Engineer: The target is a DXP reductoisomerase C-terminal domain-containing protein: MRLAKEAGSSGCCLPAVYNAANEECVAAFVAGRLPFLGMVETLERVLDEAPDFDEPGTVEDVLAAETWARSHAQRIIGEGA

The starting antibody Fv is: VH: QVQLVQSGAEVKKPGASVKVSCKASGYTSSFRQIHWVRQAPGQGLEWIGKINVLLLRTHFNQKFEDRATLTVDRSTSTVYMELSSLRSEDTAVYYCAKNSFFGLLYWGQGTTVTVSS VL: DIQMTQSPSSLSASVGDRVTITCRTSGNVEKELAWYQQKPGKAPKLLIYNADTLEDAVPSRFSGSGSGTDYTLTISSLQPEDFATYYCQHTLDGAATFGGGTKVEIK

Co-folded model of the target and the binder:
């Protein structure tokens, strides 16, 4: 997937952000709260709105980025688009 | 070793436009976002907007949305902020800044723009 | 848009005093809040991000706290080099807003 490839090439924490947000999207999709196209739109917004992360990131930095990504994805999904 | 170097001071008349450059050096391949912030004499910091240079997406403070334009020249790692329809209250120091996590960690030296009638 | 109210607008304090600056937001910024120090003629310097995480090389006398809509910056023992203006800023939803600033004068 193009979004996953771009996240993987962008440094420290974006792969973790992508994976964490995607897990929330999958859960919402399975629960019937989010259509398939909504998953793509949610991921695009999460990656666009995520800050830059300097390298090298600590384990604590990665965990913080993951927590942010889940909360942010949940908020976007909750907007009911 | 991220460094942001801005273009020099500008003097403009009301109604004109100004275009300020911000050249990034260091780890430009991981470089995604540049913010623009201004500060009028004796006043506080005011966020203008940001550009995501990978996605080519911009976000603006509503105050500037109709007058500000952000662009990038990837070949020179340079971001540009253009402000049109200048007024005397646009007299300020204009900064570019790069975030790290959720803070603006790296700042350019500032560009003084003076708008005088 | 989320509005930022910073208080006080200025204060005077002695070396060694504890100084507290507050930042109140019109909506929940979910700890996406940063604090900056700015000295005359210089660009702002990041002190704290994520409401309470100290940036590298920032002295430990600086601390941040808060959640939701209420945030504070504390300087536990004011030093002469802490004369500056301090700003809060949120970054929620890709937008950013600065507080009005707090000028700290040491006397």
């Amino acid at each position: 997937m193009r979004l996953a490839k771009e996240a993987g090439s962008s440094g420290c924490c974006l792969p973790a952000v992508y994976n964490a947000a995607n897990e929330e999207c999958v859960a919402a999709f399975v629960a019937g709260r989010l259509p398939f196209l909504g998953m793509v739109e949610t991921l695009e917004r999460v990656l666009d709105e995520a800050p830059d992360f300097d390298e090298p990131g600590t384990v604590e930095d990665v965990l913080a980025a993951e927590t942010w990504a889940r909360s942010h994805a949940q908020r976007i999904i909750g907007e009911g688009a | 070793q991220v460094q942001l170097v801005q273009s020099g001071a500008e003097v403009k008349k009301p109604g004109a436009s100004v275009k300020v450059s911000c050249k990034a050096s260091g780890y430009t391949s991981s470089f995604r976002q540049i913010h623009w912030v201004r500060q009028a004499p004796g006043q506080g910091l005011e966020w203008i907007g940001k550009i995501n240079v990978l996605l080519l997406r911009t976000h603006f403070n509503q105050k500037f949305e109709d007058r500000a334009t952000l662009t990038v020249d990837r070949s020179t790692s340079t971001v540009y902020m253009e402000l049109s329809s200048l007024r005397s209250e646009d007299t300020a120091v204009y900064y570019c800044a790069k975030n790290s996590f959720f803070g603006l960690l790296y700042w350019g030296q500032g560009t003084t723009v003076t708008v005088s009638s | 848009d989320i509005q930022m109210t910073q208080s006080p607008s200025s204060l005077s304090a002695s070396v060694g005093d504890r100084v507290t600056i507050t930042c109140r937001t019109s909506g929940n910024v979910e700890k996406e809040l940063a604090w900056y120090q700015q000295k005359p003629g210089k660009a702002p310097k990041l002190l704290i991000y994520n409401a309470d995480t100290l940036e590298d090389a920032v002295p430990s006398r600086f601390s941040g706290s808060g959640s939701g809509t209420d945030y504070t910056l504390t300087i536990s023992s004011l030093q002469p080099e802490d004369f500056a203006t301090y700003y809060c800023q949120h970054t929620l939803d890709g937008a950013a807003t600065f507080g009005g600033g707090t000028k700290v004068e040491i006397k």

What is the site like?

Analyst: It is largely acidic. A loop carrying Pro51, Asp52, Phe53 and Asp54 lies between helical stretches bearing Glu44 and Asp48 on one side, Trp68 and Arg75 on the other. Target residues have no prefix; H: and L: mark the antibody's heavy and light chains, each numbered sequentially. All structures and outcomes here are computed predictions, untested by experiment.

Engineer: With the starting design as the parent, what does H:Q33M + H:F101V do?

Analyst: Predicted binding is essentially unchanged. H:Met33 trades glutamine's hydrogen bonds to the Asp48 and Ala50 backbones for packing against Asp48. H:Val101 loses the ring's contacts with Phe53 and Asp61. Both keep their main-chain bonds to Asp52, which may explain the tolerance. The parent stays.

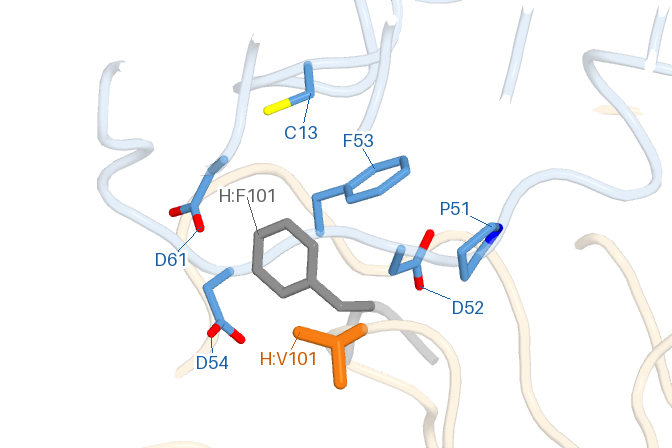
H:F101V near Asp52, Phe53 and Asp61, with the old side chain gray, the new orange and target residues blue. Each close-up shows one of several predicted models, with close polar atoms joined by dashes; the description keeps to bonds found in a majority of the models.

Engineer: And H:Q33E + L:E32T?

Analyst: This design ranks worse. In the parent, H:Gln33 bonds to the target backbone and L:Glu32 to Trp68, but neither replacement can be placed reliably. A new carboxylate near Asp48 and Asp52 might be repelled, though either change could be responsible.

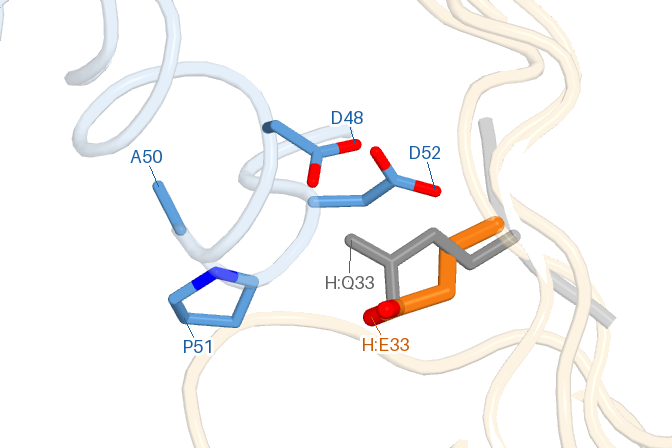
H:Q33E near Asp48, Ala50 and Asp52.

Engineer: What about L:E30R + L:L92M?

Analyst: It ranks level with the parent, which stays. L:Arg30 gives up glutamate's salt bridge to Arg75 but still bonds to Ser71, while L:Met92 rests against Arg75 as leucine does. That bridge appears dispensable.

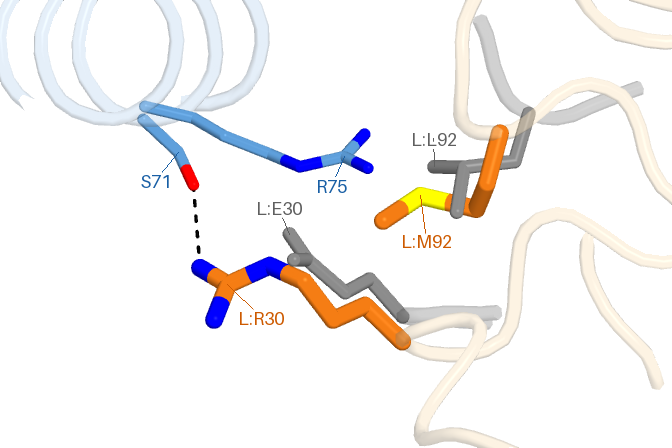
L:E30R + L:L92M beside Ser71 and Arg75.

Engineer: How does H:R32L fare?

Analyst: Predicted binding is about the same. H:Arg32 contacts Leu14, pairs with Asp52 and bonds to the backbones of Leu47, Ala50 and Pro51, whereas leucine makes no lasting contact. The contacts don't explain why so much can go at so little cost. The parent keeps arginine.

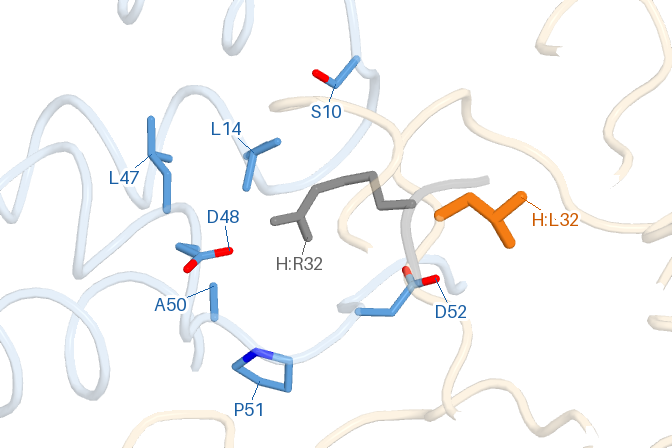
H:R32L among Leu14, Leu47, Ala50 and Asp52.

Engineer: And H:R32H + H:R57K?

Analyst: The ranking hardly moves, so neither is adopted. H:His32 keeps a bond to the Ala50 backbone and lies against Ala50 and Asp52. H:Lys57 touches Asp48 but lacks arginine's salt bridges to Glu44 and Asp48. Even on this acidic surface, some charge pairs seem optional.

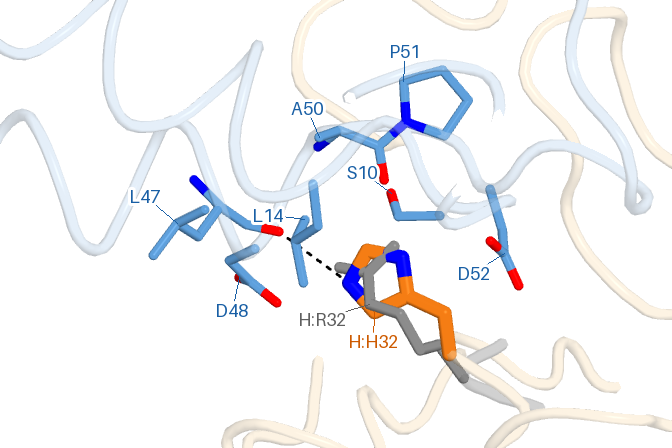
H:R32H near Ala50, Pro51 and Asp52.

Engineer: What happens with H:R32G + H:S100P?

Analyst: It is inferior by the score. The model cannot settle where either new residue sits. The pair removes the arginine side chain and the serine hydroxyl that bonds to Asp54. Since leucine is tolerated at H:32, I suspect altered loop shape, from flexible glycine or rigid proline.

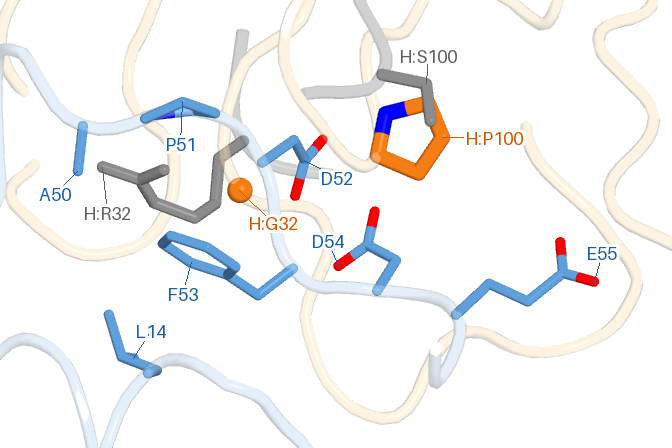
H:R32G + H:S100P along the target loop from Ala50 to Glu55.

Engineer: What about H:F31L + H:L105K?

Analyst: The modelled interface improves, and this becomes the parent. In the third heavy-chain binding loop, H:Leu105 only grazes Asp54, while lysine forms a salt bridge with it, although H:Lys98 loses its own. H:31 goes from brushing Asp52 to no persistent contact. The lysine is a plausible cause, but it is not tested alone.

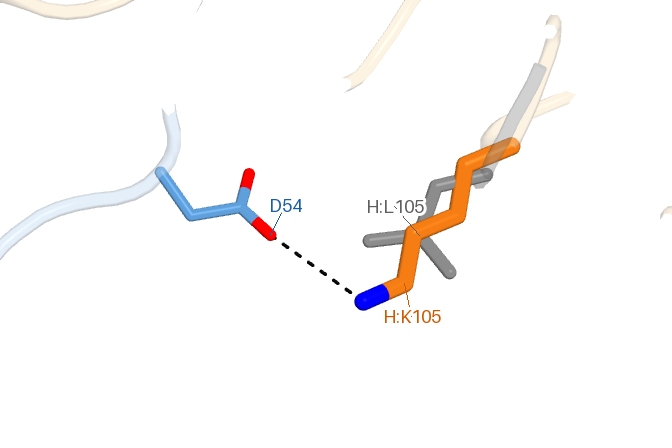
H:L105K beside Asp54.

Engineer: And H:L55I + H:F101G?

Analyst: It roughly ties with the new parent, which stays. H:Ile55 keeps leucine's contact with Asp48 but loses Leu47. H:Gly101 gives up Phe53 and Asp61 while preserving the backbone bond to Asp52. Neighbouring H:Phe102 picks up Phe53 and Ala64, perhaps compensating.

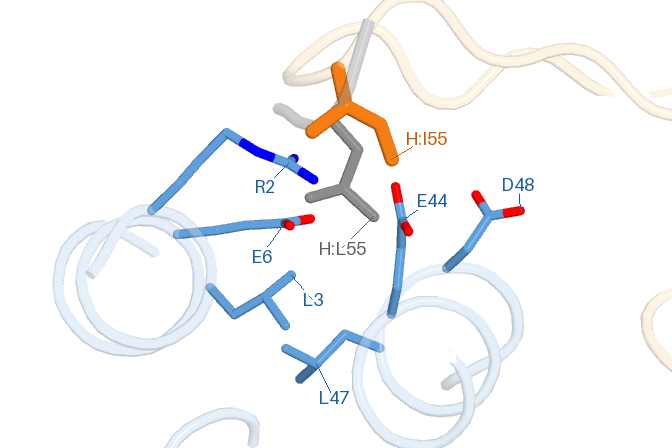
H:L55I near Glu6, Leu47 and Asp48.

Engineer: How does H:Q33H + H:R57K compare?

Analyst: Predicted binding is unchanged, and neither carries forward. H:His33 bonds to the backbone of Asp48 instead of Ala50, and also bonds to Asp52. H:Lys57 pairs with Asp48 where arginine pairs with Glu44. These look like even exchanges of polar partners.

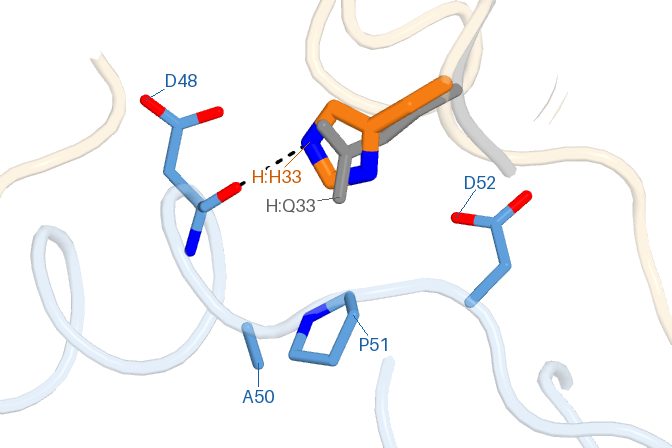
H:Q33H among Asp48, Ala50 and Asp52.

Engineer: What does H:F102T do?

Analyst: It is predicted to destabilize the complex. Phenylalanine lies against Pro51 and Trp68, whose rings offer good nonpolar surfaces for an aromatic partner. Threonine holds neither, probably because it is too short, and H:Asn99 also loses its grip on Asp52.

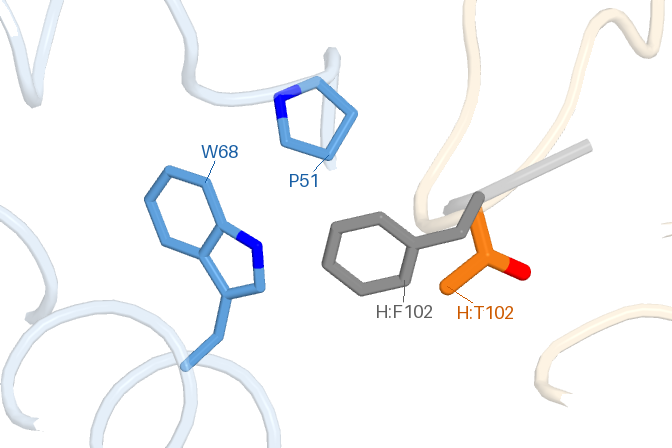
H:F102T beside Pro51 and Trp68.

Engineer: And H:F101W?

Analyst: It ranks far better and becomes the parent. Tryptophan retains the backbone bond to Asp52 and the packing against Phe53 and Asp61, then extends to Ala64 and Ala65. Designs with valine or glycine here rank about level with phenylalanine, so the gain probably comes from the larger ring reaching helix surface left open by those small alanines.

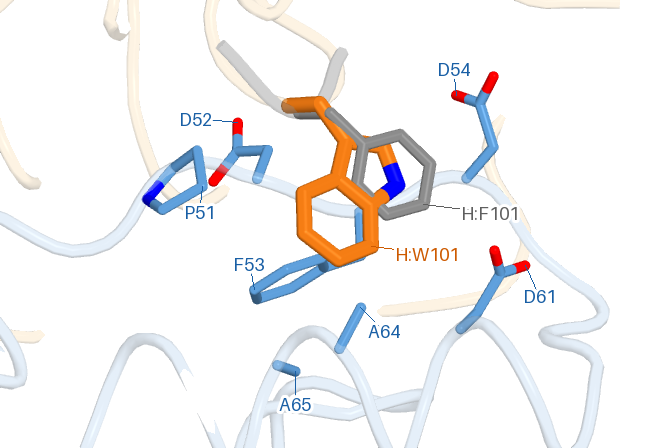
H:F101W with Phe53, Asp61, Ala64 and Ala65.

Engineer: What about H:F102Y + L:E32Q?

Analyst: The modelled interface deteriorates sharply. H:Tyr102 loses phenylalanine's contacts with Pro51 and Trp68, and L:Gln32 merely skims Trp68 where glutamate accepts a hydrogen bond. H:Asn99 also lets go of Asp52. The added hydroxyl may fit poorly, but the two effects cannot be separated.

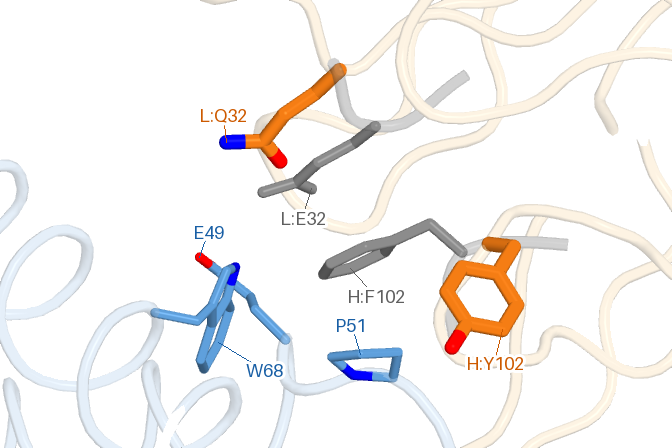
H:F102Y + L:E32Q around Glu49, Pro51 and Trp68.

Engineer: How does H:S100N + L:E30Y fare?

Analyst: Predicted binding is improved, making this the parent. Serine's hydrogen bond to Asp54 gives way to an asparagine that bonds to its backbone and packs against it. L:Glu30 has no stable contact by this stage, whereas tyrosine leans on Arg75, a common pairing of ring and arginine. Either replacement, or both, could supply the gain.

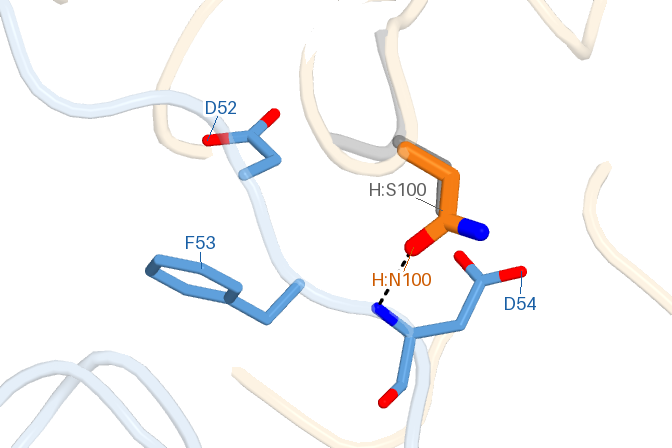
H:S100N near Asp52, Phe53 and Asp54.

Engineer: And L:E32Y?

Analyst: Predicted binding is reduced. Tyrosine sits against Trp68 but gives up glutamate's hydrogen bond, suggesting that an acceptor for the indole NH is worth more than added bulk. The designs with threonine or glutamine here also fit a preference for glutamate, though each carries another replacement.

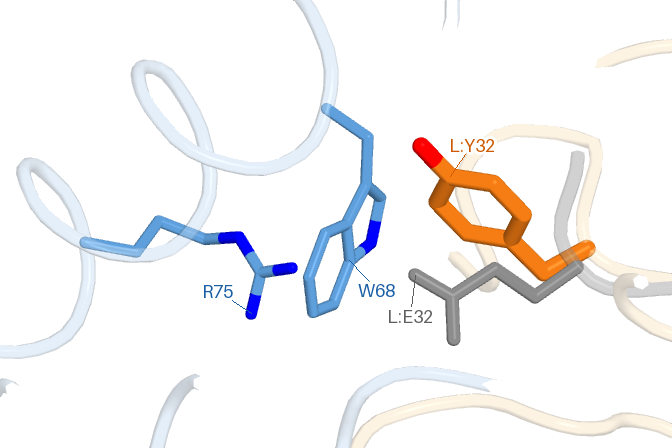
L:E32Y beside Trp68 and Arg75.

Engineer: What happens with H:R32N + H:W101G?

Analyst: This design is far inferior by the score. H:Asn32 reduces the arginine network to packing against Asp52. H:Gly101 keeps its backbone bond but surrenders Phe53, Ala64 and Ala65. Given tryptophan's large benefit on its own, its removal probably accounts for much of the drop.

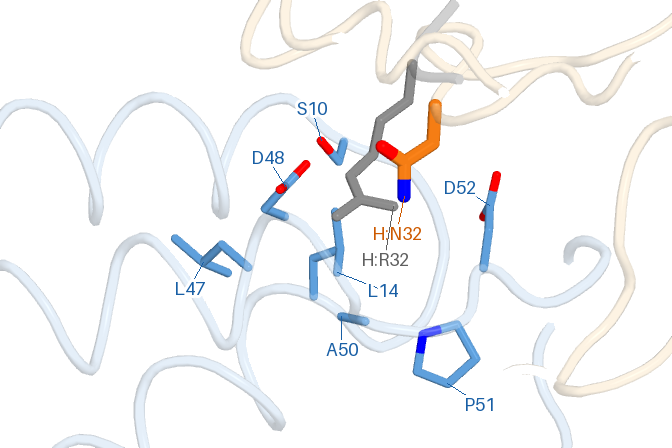
H:R32N among Leu14, Ala50 and Asp52.

Engineer: And H:R32Y + H:L55N?

Analyst: It ranks far worse. H:Tyr32 contacts Leu14 and Asp52 and bonds to the Gly11 backbone, but lacks arginine's salt bridge and its bonds to Leu47, Ala50 and Pro51. H:Asn55 scarcely reaches Asp48, where leucine covers Glu6, Leu47 and Asp48. Earlier tolerance of leucine at H:32 and isoleucine at H:55 hints that lost hydrophobic packing at H:55 matters, though tyrosine may also contribute.

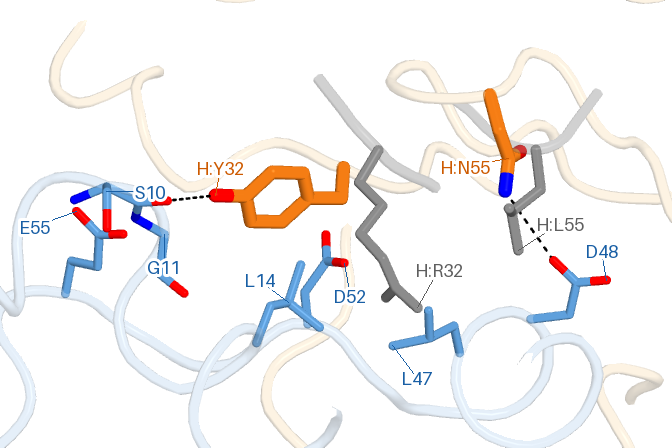
H:R32Y + H:L55N near Gly11, Leu14, Asp48 and Asp52.

Engineer: Which design is best overall?

Analyst: The one carrying H:F31L + H:S100N + H:F101W + H:L105K + L:E30Y, which ranks far better than the start and has a confidently predicted interface: VH: QVQLVQSGAEVKKPGASVKVSCKASGYTSSLRQIHWVRQAPGQGLEWIGKINVLLLRTHFNQKFEDRATLTVDRSTSTVYMELSSLRSEDTAVYYCAKNNWFGLKYWGQGTTVTVSS VL: DIQMTQSPSSLSASVGDRVTITCRTSGNVYKELAWYQQKPGKAPKLLIYNADTLEDAVPSRFSGSGSGTDYTLTISSLQPEDFATYYCQHTLDGAATFGGGTKVEIK

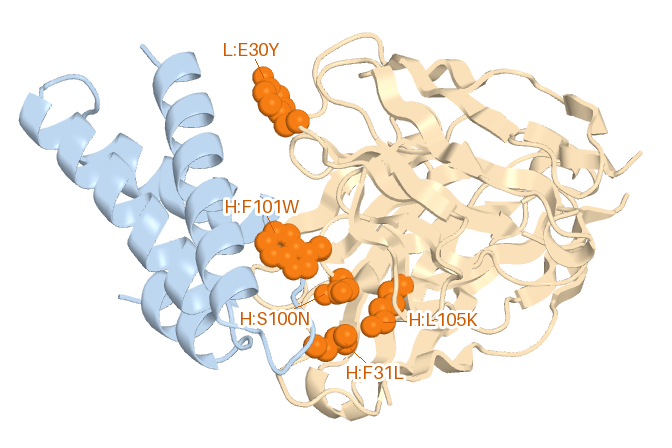
The final complex, target pale blue and binder pale orange, with side chains that differ from the start as orange spheres.

Engineer: What does this target want from a binder?

Analyst: The predictions most clearly favor tryptophan at H:101, spanning Phe53, Ala64 and Ala65; phenylalanine at H:102, against Pro51 and Trp68; and glutamate at L:32, bonding to Trp68. Single replacements support each. On the weaker evidence of paired changes, they favor lysine at H:105 and asparagine at H:100 around Asp54, tyrosine at L:30 against Arg75, and an aliphatic side chain at H:55.

H:Arg32 and H:Arg57 complement the acidic surface, yet both tolerate some replacements in earlier parents, so many contacts need not mean a residue is essential. The predictions disfavor threonine at H:102 and tyrosine at L:32. Paired changes also suggest avoiding tyrosine at H:102, an acid at H:33, asparagine at H:55, and glycine at H:32 together with proline at H:100.